# Questions at the Interface: an Antibody Fv and the Anti-sigma Factor Antagonist

The target is an anti-sigma factor antagonist from Bacillales.

Target sequence: MNLSVSVKEGENSNIAYVSGEVDVYTASKLKEALNPLAEQENKDLFVDLSDVEYIDSTGLGIFIGTLKITEKSGSRLKLKGLNDRVKRLFEITGLNEVIEIDGSKREEA

Starting antibody Fv, heavy then light chain: VH: QVQLVESGAEVKKPGSSVKVSCKASGGSFDDYIMSWVRQAPGRGLEWMGRFFFIIGKANYAQNFPGRVTITADKSTSTVYMELRSLTSDDTAVYYCARNIFPVSMDVWGQGTMVTVSS VL: AIRMTQSPSTLSASVGDRVTITCRASQTIDDFLAWYQQKPGKAPKLLIYDTKRLQSGVPSRFSGSGSGTEFTLTISSLQPDDFATYYCQQVDSSKTLTFGQGTRLEIK

Here is the predicted structure of the unmutated complex.
Amino acid sequence: MNLSVSVKEGENSNIAYVSGEVDVYTASKLKEALNPLAEQENKDLFVDLSDVEYIDSTGLGIFIGTLKITEKSGSRLKLKGLNDRVKRLFEITGLNEVIEIDGSKREEA
Amino acid sequence: QVQLVESGAEVKKPGSSVKVSCKASGGSFDDYIMSWVRQAPGRGLEWMGRFFFIIGKANYAQNFPGRVTITADKSTSTVYMELRSLTSDDTAVYYCARNIFPVSMDVWGQGTMVTVSS
Amino acid sequence: AIRMTQSPSTLSASVGDRVTITCRASQTIDDFLAWYQQKPGKAPKLLIYDTKRLQSGVPSRFSGSGSGTEFTLTISSLQPDDFATYYCQQVDSSKTLTFGQGTRLEIK
């Protein structure tokens, strides 16, 4: 088992800290951890991927599912801590156009 | 199981347009990407473009500049590919395919033969 | 645009043989590389994604490897059902999907 998720719950938001690999073997564990958080009404979900070195191309579907749930619950989904490979995976699929990714540049802040 | 069913074969004249449809059944439609891939007789596979349902946008291969339009109708679970200004070089089987998230095509339609001749 | 070149173009082999098909990229690419099998008159079938990940329902005799500019599909013990044409496919930061020209695997 090479995926773990720990959650920090807050008043207006939750943060899910993910570590390990997201692939066909671990995707269900990630889904089970994220779905209940995404279902919480009007409570934004932040997913920290700083300790994720690898995401299987089929594992990205979890984040689309999570996004759809947050849209129904009136919440936002935001991802952060993506490494360069994972960023490219989001870019080549176009997911960076629909899922908010924390990548603010200093000159834009 | 998700199945993709394409519209029937077409015979077209040069200079005209063709619009091929691809209807998905047996599963959720709006959480994946649909590609169009063609194959001329005896030739290899050529990717034409894709439609990303959750964005509601398409992107296209560069070798079809201004000739291809890919659209979708969520209510009927149908994606369309329109190819304009046809020439005999466009004679091919046209496949729709679902991109398994995010980069490979795991479910394919049966293919639509489009013949362009005078 | 990144070009993908497969070798060999045609391969003759016998049942039980170990075969290897190579796909070479015109420049370094990520591991977002897939392999497809296509039989005459049929749509392609996905075998391998992300260079080495086996698609559900694909026999374990199929495997993929590679990095950078060179990627391989290996069939460890060829079966009668494996005679087909094989294509590699990549996607890069330009969001363009590119297929190799294909390798026809024929029965000897």

Every structure and every binding effect described here is computed; none is measured. Binder residues carry the prefix H: or L: for their chain, residues without a prefix belong to the target, and numbering runs sequentially along each chain.

## H: serine 28 to aspartate, L: tyrosine 49 to serine, L: aspartate 50 to alanine

Q: The first step makes three mutations at once. In the parent sequence, H:Ser28 lightly touches Lys68, L:Tyr49 grazes Asp56, and L:Asp50 sits near Tyr54 and Asp56. Claim: the triple variant and the parent sequence are predicted to bind the target about equally. True or false?

A: False; the variant is predicted to bind much worse, so the parent sequence stays. The model gives no reliable placement for the altered binder, so there are no new contacts to read. Two of the mutations strip an aromatic ring and a negative charge from the light chain, which may contribute, but the three arrive together and none can be blamed alone.

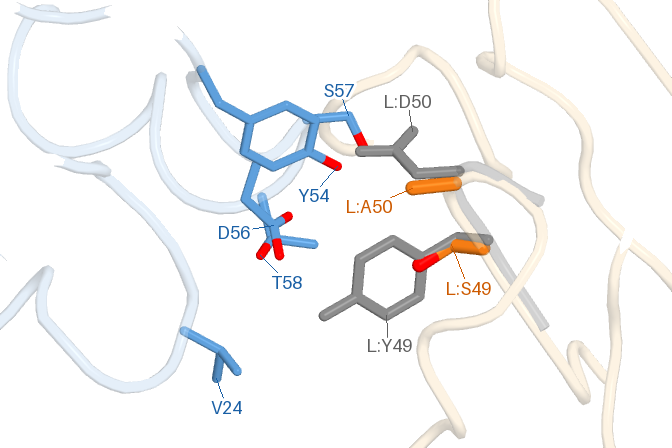
Close-up of L: tyrosine 49 to serine and L: aspartate 50 to alanine, laid onto the earlier design's pose, with old side chains gray, new ones orange, and target residues Val24, Tyr54, Asp56, Ser57 and Thr58 blue. Here and below, any dashes link polar atoms that lie close in one sampled model; a bond that most other predictions lack is treated as absent in the text.

## H: proline 102 to serine

Q: H:Pro102 lies in the third heavy-chain loop, where it packs against Ser57 and Leu89. Does changing proline 102 to serine make this a weaker predicted binder of the target?

A: No, a stronger one is predicted, and the serine version becomes the parent sequence. H:Ser102 makes only light contact with Ser57 and Thr93, less than the proline did. Elsewhere, L:Arg53 gains a salt bridge with Glu21. A small polar side chain probably sits comfortably beside the hydroxyls of Ser57 and Thr93, though the direct contacts alone do not account for the gain.

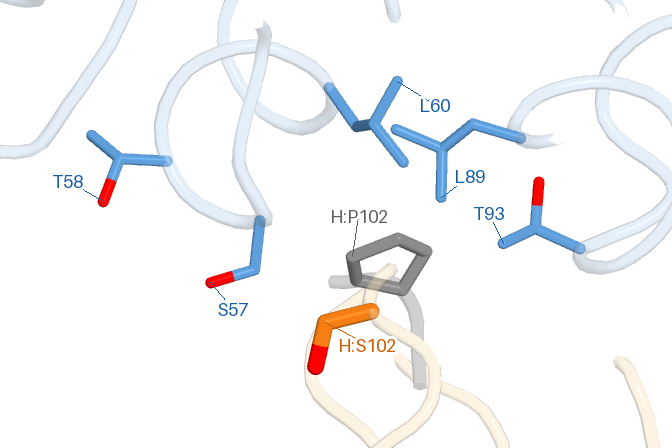
Close-up of H: proline 102 to serine, with target residues Ser57, Thr58, Leu60, Leu89 and Thr93.

## H: asparagine 99 to serine

Q: H:Asn99 begins the same loop but has no steady contact with the target. Does the asparagine 99 to serine variant retain less predicted affinity than the parent sequence?

A: No, it is predicted to retain about the same, and the parent sequence is kept. H:Ser99 has no steady target contact either. Swapping one polar residue for a smaller one, away from the target, plausibly leaves the interface undisturbed.

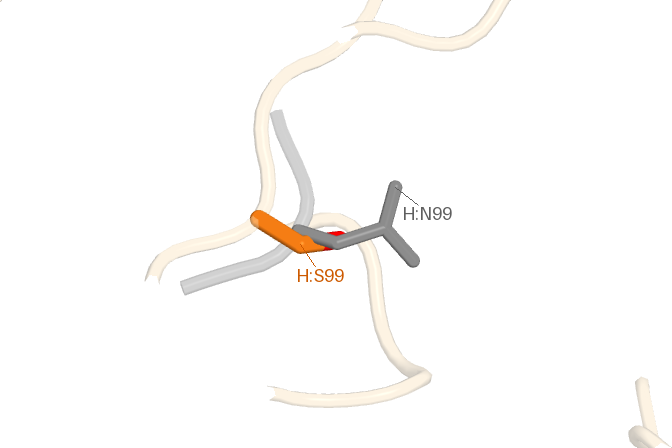
Close-up of H: asparagine 99 to serine, where no target residue is close enough to be drawn.

## H: aspartate 30 to glutamate, L: aspartate 50 to tryptophan, L: arginine 53 to tyrosine

Q: H:Asp30 lightly touches Lys68. L:Asp50 packs on Tyr54, hydrogen-bonds to it and forms a salt bridge with Arg85. L:Arg53 also packs on and hydrogen-bonds to Tyr54, and pairs with Glu21 and Asp23. Could you kindly advise me whether changing all three weakens or strengthens the predicted grip on the target?

A: It weakens it greatly, by prediction, and the parent sequence stays. H:Glu30 does form a salt bridge with Lys68, and L:Phe32 newly packs on Arg88. L:Trp50 packs on Ile55, Asp56 and Leu89, while L:Tyr53 has only slight contact with Tyr54. The likely cost is the loss of the light chain's charge pairs with Arg85, Glu21 and Asp23, but the step does not separate the three mutations.

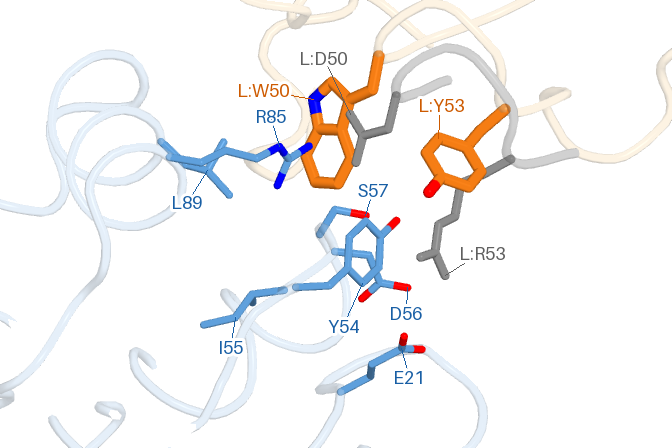
Close-up of L: aspartate 50 to tryptophan and L: arginine 53 to tyrosine, with target residues Glu21, Tyr54, Ile55, Asp56, Ser57, Arg85 and Leu89.

## H: valine 103 to tyrosine

Q: H:Val103, next to H:Ser102, packs on Ile92. Claim: the valine 103 to tyrosine variant and the parent sequence are predicted to bind about equally. True or false?

A: False; the variant is predicted to bind better, and it becomes the parent sequence. H:Tyr103 still packs on Ile92. L:Phe32 gains packing on Arg88, while H:Asp31 loses a salt bridge with Lys68. A larger aromatic side chain can offer Ile92 more surface than valine does, which is a reasonable inference for the gain.

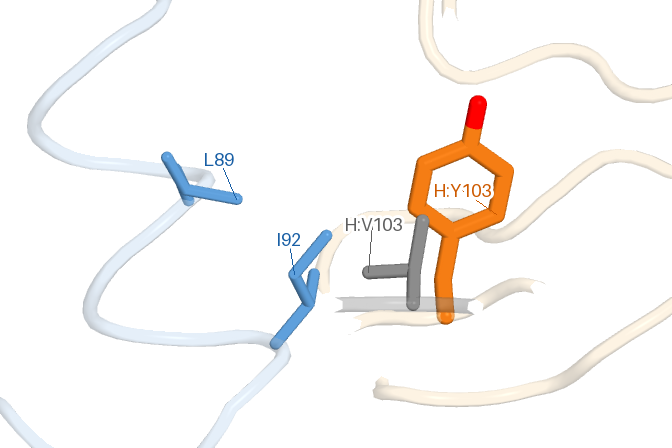
Close-up of H: valine 103 to tyrosine, with target residues Leu89 and Ile92.

## H: isoleucine 54 to tyrosine

Q: H:Ile54, in the second heavy-chain loop, packs against Ile64, Leu95 and Val98. Does isoleucine 54 to tyrosine make this a weaker predicted binder?

A: No, predicted binding is about unchanged, and the parent sequence is kept. H:Tyr54 packs on Thr93 and Leu95, and its side chain hydrogen-bonds to the backbone of Thr93. It gives up the packing on Ile64 and Val98. The likely reading is an even trade: a polar contact gained, some greasy contact lost.

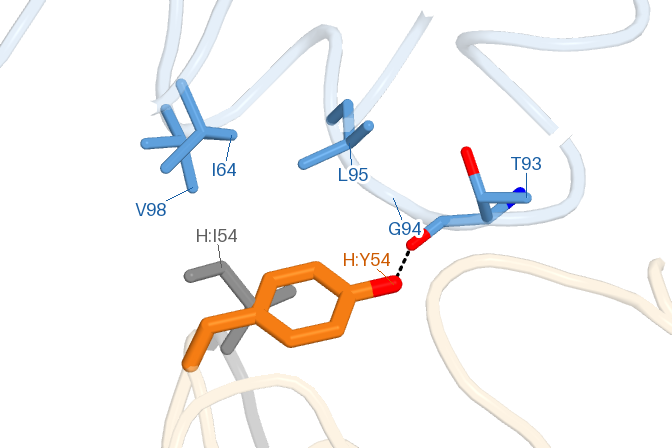
Close-up of H: isoleucine 54 to tyrosine, with target residues Ile64, Thr93, Gly94, Leu95 and Val98.

## L: phenylalanine 32 to glutamate

Q: L:Phe32, in the first light-chain loop, packs on Arg85, Arg88, Leu89 and Ile92. A glutamate there would face two arginines. Does the phenylalanine 32 to glutamate variant retain less predicted affinity than the parent sequence?

A: Yes, it is predicted to retain far less, and the parent sequence stays. L:Glu32 does form a salt bridge with Arg88 and still packs on Leu89 and Ile92, and the backbone of L:Val91 gains a hydrogen bond to Arg88. Packing on Arg85 is lost. A charged group is probably a poor replacement for a ring beside leucine and isoleucine, even with an arginine to pair with.

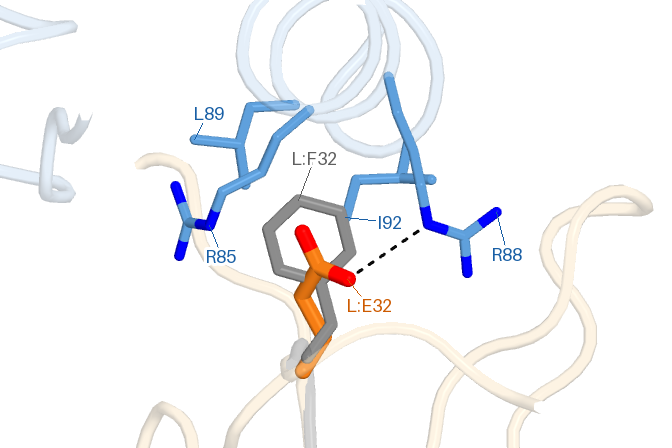
Close-up of L: phenylalanine 32 to glutamate, with target residues Arg85, Arg88, Leu89 and Ile92.

## L: aspartate 92 to tryptophan

Q: L:Asp92, in the third light-chain loop, has only a slight contact with Ile92. Could you kindly advise me whether aspartate 92 to tryptophan weakens or strengthens the predicted grip on the target?

A: It weakens it greatly, by prediction, so the parent sequence remains. L:Trp92 packs on Arg88, and its backbone hydrogen-bonds to the same residue. H:Asp31 pairs with Lys68 and H:Ser102 packs on Ser57. Against that, L:Asp30 loses its salt bridge with Arg88, L:Val91 its packing on Ile92, and H:Phe101 its packing on Leu95. The bulk of tryptophan may disturb its neighbors more than its own contacts repay.

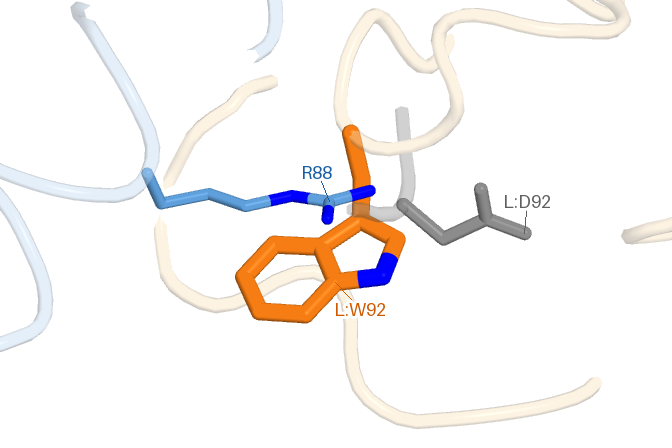
Close-up of L: aspartate 92 to tryptophan, with target residue Arg88.

## L: phenylalanine 32 to arginine

Q: Back to L:Phe32, which packs on Arg85, Arg88, Leu89 and Ile92. Claim: the phenylalanine 32 to arginine variant and the parent sequence are predicted to bind about equally. True or false?

A: False; the variant is predicted to bind much worse, and the parent sequence stays. The model cannot settle on a placement for it, so no new contacts can be described. A positive charge placed near Arg85 and Arg88 would likely be repelled, and the ring is gone too.

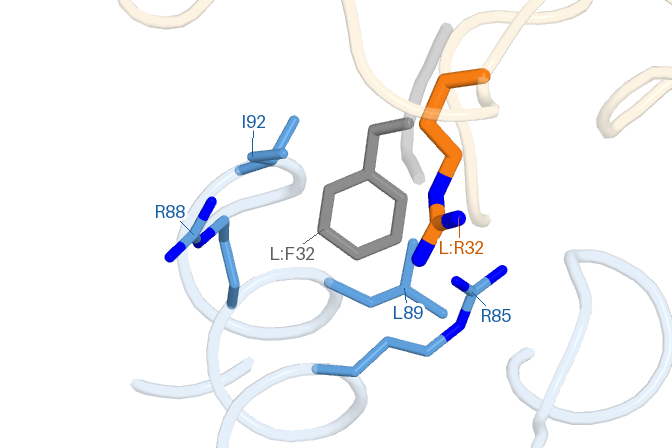
Close-up of L: phenylalanine 32 to arginine, with target residues Arg85, Arg88, Leu89 and Ile92.

## H: serine 102 to proline

Q: This step restores the starting residue at H:102, now beside H:Tyr103. H:Ser102 lightly touches Thr93. Does serine 102 to proline make this a weaker predicted binder?

A: Yes, a much weaker one is predicted, and serine is kept in the parent sequence. H:Pro102 packs on Ser57, Leu60 and Leu89. H:Asp31 pairs with Lys68, H:Phe52 packs on Leu95, and L:Lys95 packs on Ile92. Meanwhile H:Tyr103 loses Ile92, H:Ile33 loses Thr93 and H:Ile55 loses Glu97. The contact changes point both ways and do not explain so large a drop, though its direction agrees with the earlier proline-to-serine step.

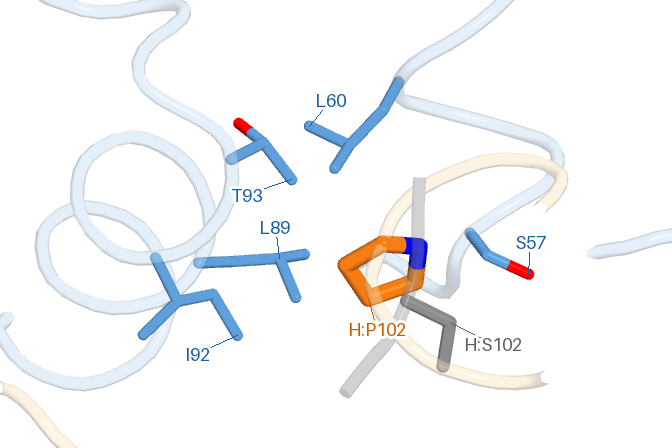
Close-up of H: serine 102 to proline, with target residues Ser57, Leu60, Leu89, Ile92 and Thr93.

## L: aspartate 50 to glutamate

Q: L:Asp50 packs on and hydrogen-bonds to Tyr54, and forms a salt bridge with Arg85. Glutamate has the same charge and a slightly longer side chain. Does the aspartate 50 to glutamate variant retain less predicted affinity than the parent sequence?

A: Yes, it is predicted to retain far less, and the parent sequence stays. L:Glu50 keeps every one of those contacts, but L:Arg53 loses its salt bridge with Glu21. The extra length may be what this spot tolerates poorly, since the charge is unchanged; the contacts show little else to explain the size of the loss.

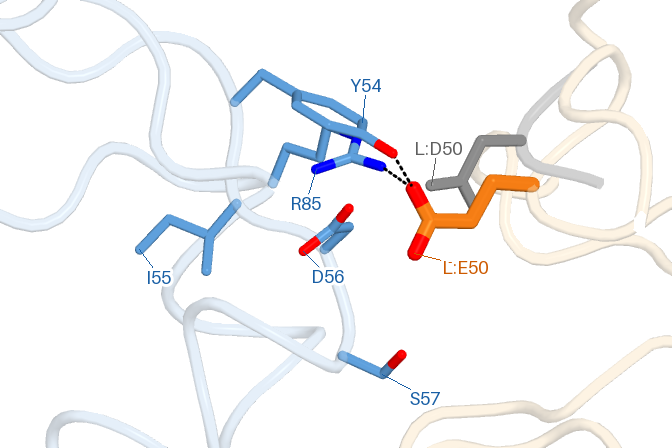
Close-up of L: aspartate 50 to glutamate, with target residues Tyr54, Ile55, Asp56, Ser57 and Arg85.

## L: phenylalanine 32 to aspartate

Q: L:Phe32 still packs on Arg85, Arg88, Leu89 and Ile92. Could you kindly advise me whether a shorter acid, phenylalanine 32 to aspartate, weakens or strengthens the predicted grip?

A: It weakens it greatly, by prediction, and the parent sequence is kept. L:Asp32 forms a salt bridge with Arg88 but loses the packing on all four residues. H:Phe101 gains packing on Thr93, while L:Asp31 loses its salt bridge with Arg85. As with glutamate, one charge pair probably cannot replace the ring's broad nonpolar surface.

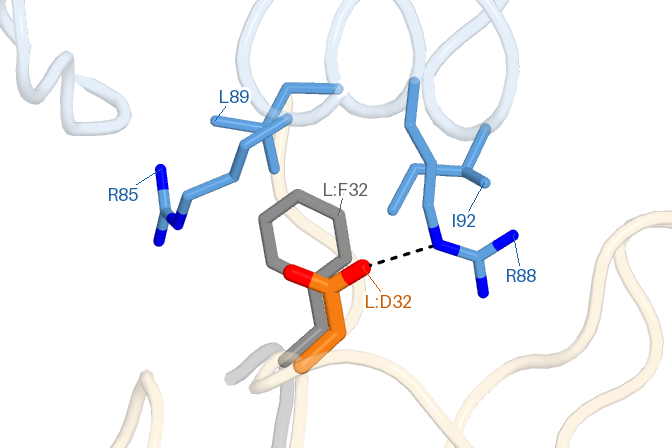
Close-up of L: phenylalanine 32 to aspartate, with target residues Arg85, Arg88, Leu89 and Ile92.

## H: serine 102 to lysine

Q: H:Ser102 has its light contact with Thr93. Claim: the serine 102 to lysine variant and the parent sequence are predicted to bind about equally. True or false?

A: False; the variant is predicted to bind worse, and the parent sequence stays. H:Lys102 packs on Ser57 and Thr58, and L:Tyr49 also packs on Thr58. A long, positively charged side chain is probably ill suited here, since its contacts include no acidic partner.

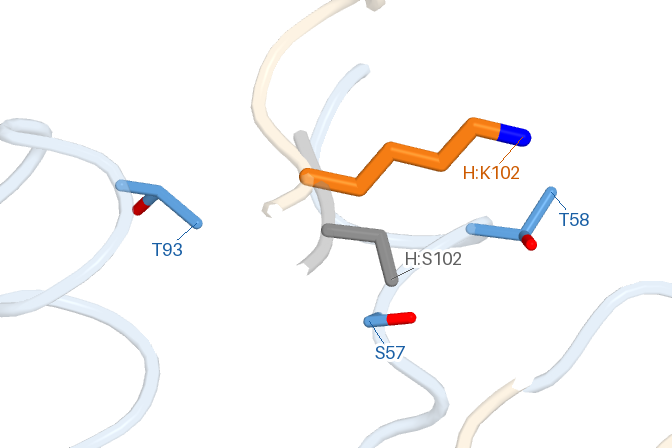
Close-up of H: serine 102 to lysine, with target residues Ser57, Thr58 and Thr93.

## H: isoleucine 54 to tyrosine, H: asparagine 99 to serine, L: aspartate 30 to leucine

Q: Two familiar mutations join a new one. H:Ile54 packs on Ile64, Leu95 and Val98; H:Asn99 has no steady contact; L:Asp30 packs on Arg88 and forms a salt bridge with it. Does the combination make this a weaker predicted binder?

A: No, a stronger one is predicted, and the triple variant becomes the parent sequence. H:Tyr54 packs on Thr93 and Leu95, with its side chain hydrogen-bonded to the backbone of Thr93. H:Ser99 remains without steady contact. L:Leu30 keeps the packing on Arg88 without the salt bridge, and L:Ser93 now packs there too. H:Ile33 loses Thr93, and L:Arg53 its hydrogen bond to Tyr54. The two heavy-chain mutations were each about neutral alone, so leucine 30 may matter most, but a combined effect is equally possible.

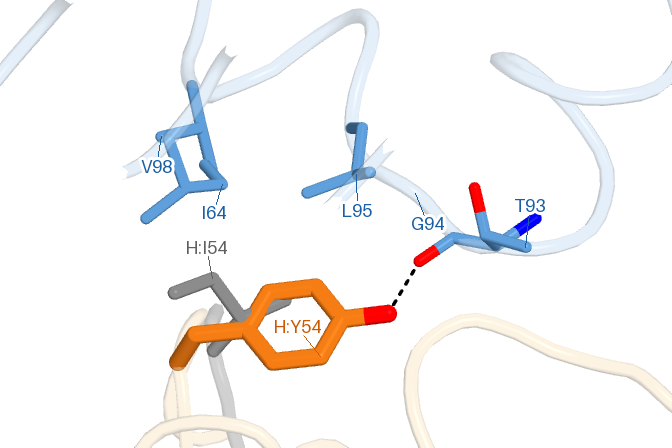
Close-up of H: isoleucine 54 to tyrosine, with target residues Ile64, Thr93, Gly94, Leu95 and Val98.

## L: phenylalanine 32 to glycine, L: aspartate 50 to valine, L: serine 93 to glutamine

Q: L:Phe32 packs on Arg85, Arg88, Leu89 and Ile92; L:Asp50 holds Tyr54 and Arg85; L:Ser93 packs on Arg88. Does the variant changing all three retain less predicted affinity than the parent sequence?

A: Yes, it is predicted to retain far less, and the parent sequence stands. No dependable placement emerges, so new contacts cannot be given. Losing both the ring at 32 and the negative charge at 50 is a likely cause, though the three mutations are not separated.

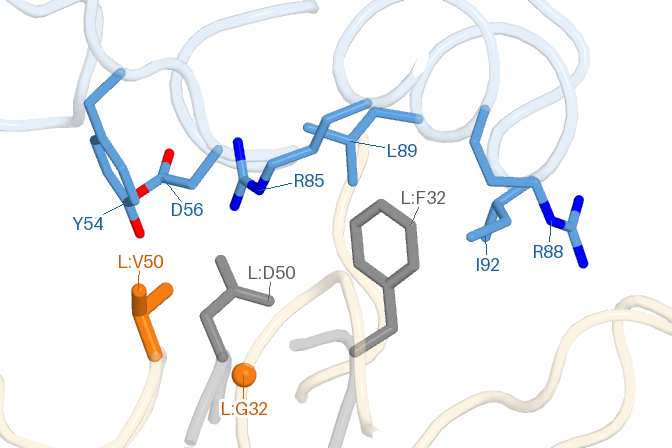
Close-up of L: phenylalanine 32 to glycine and L: aspartate 50 to valine, with target residues Tyr54, Asp56, Arg85, Arg88, Leu89 and Ile92.

## The final design

The best design overall carries H:Tyr54, H:Ser99, H:Ser102, H:Tyr103 and L:Leu30, and is predicted to bind far better than the start.

Final design, heavy then light chain: VH: QVQLVESGAEVKKPGSSVKVSCKASGGSFDDYIMSWVRQAPGRGLEWMGRFFFYIGKANYAQNFPGRVTITADKSTSTVYMELRSLTSDDTAVYYCARSIFSYSMDVWGQGTMVTVSS VL: AIRMTQSPSTLSASVGDRVTITCRASQTILDFLAWYQQKPGKAPKLLIYDTKRLQSGVPSRFSGSGSGTEFTLTISSLQPDDFATYYCQQVDSSKTLTFGQGTRLEIK

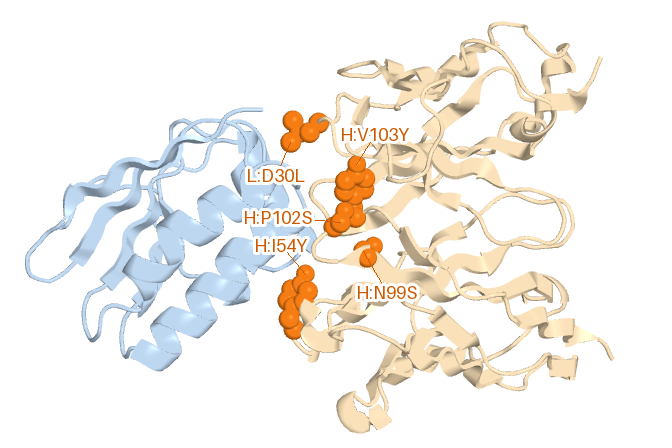
The whole final complex, target pale blue and binder pale orange, with the side chains that differ from the start shown as orange spheres.

## What this target wants from a binder

Which positions carry the interface? The predictions favor an aromatic residue at L:32, against Arg85, Arg88, Leu89 and Ile92. Glutamate, aspartate and arginine each fare much worse there, so a salt bridge is no substitute for the ring.

At L:50, they favor aspartate, facing Tyr54 and Arg85. Even glutamate costs a great deal, and alanine, tryptophan and valine appear only in combinations that fail. L:Arg53 looks valuable for its pairing with Glu21 and Asp23, but its one replacement came with other mutations.

On the heavy chain, small serine is favored at H:102 over proline or lysine, and tyrosine over valine at H:103, beside Ile92. H:54 accepts isoleucine or tyrosine about equally, and H:99 tolerates serine. H:Phe101, packed among Leu60, Ile64 and Leu95, and H:Arg50, whose side chain hydrogen-bonds to the backbone of Ile92, appear useful but are never varied.

Near Arg88, leucine at L:30 is acceptable within a favorable combination, while tryptophan at L:92 is best avoided. Overall, the predictions favor keeping nonpolar surface over the Leu89 and Ile92 patch, keeping acids opposite the arginines where they already fit, and judging a new contact by what its neighbors lose.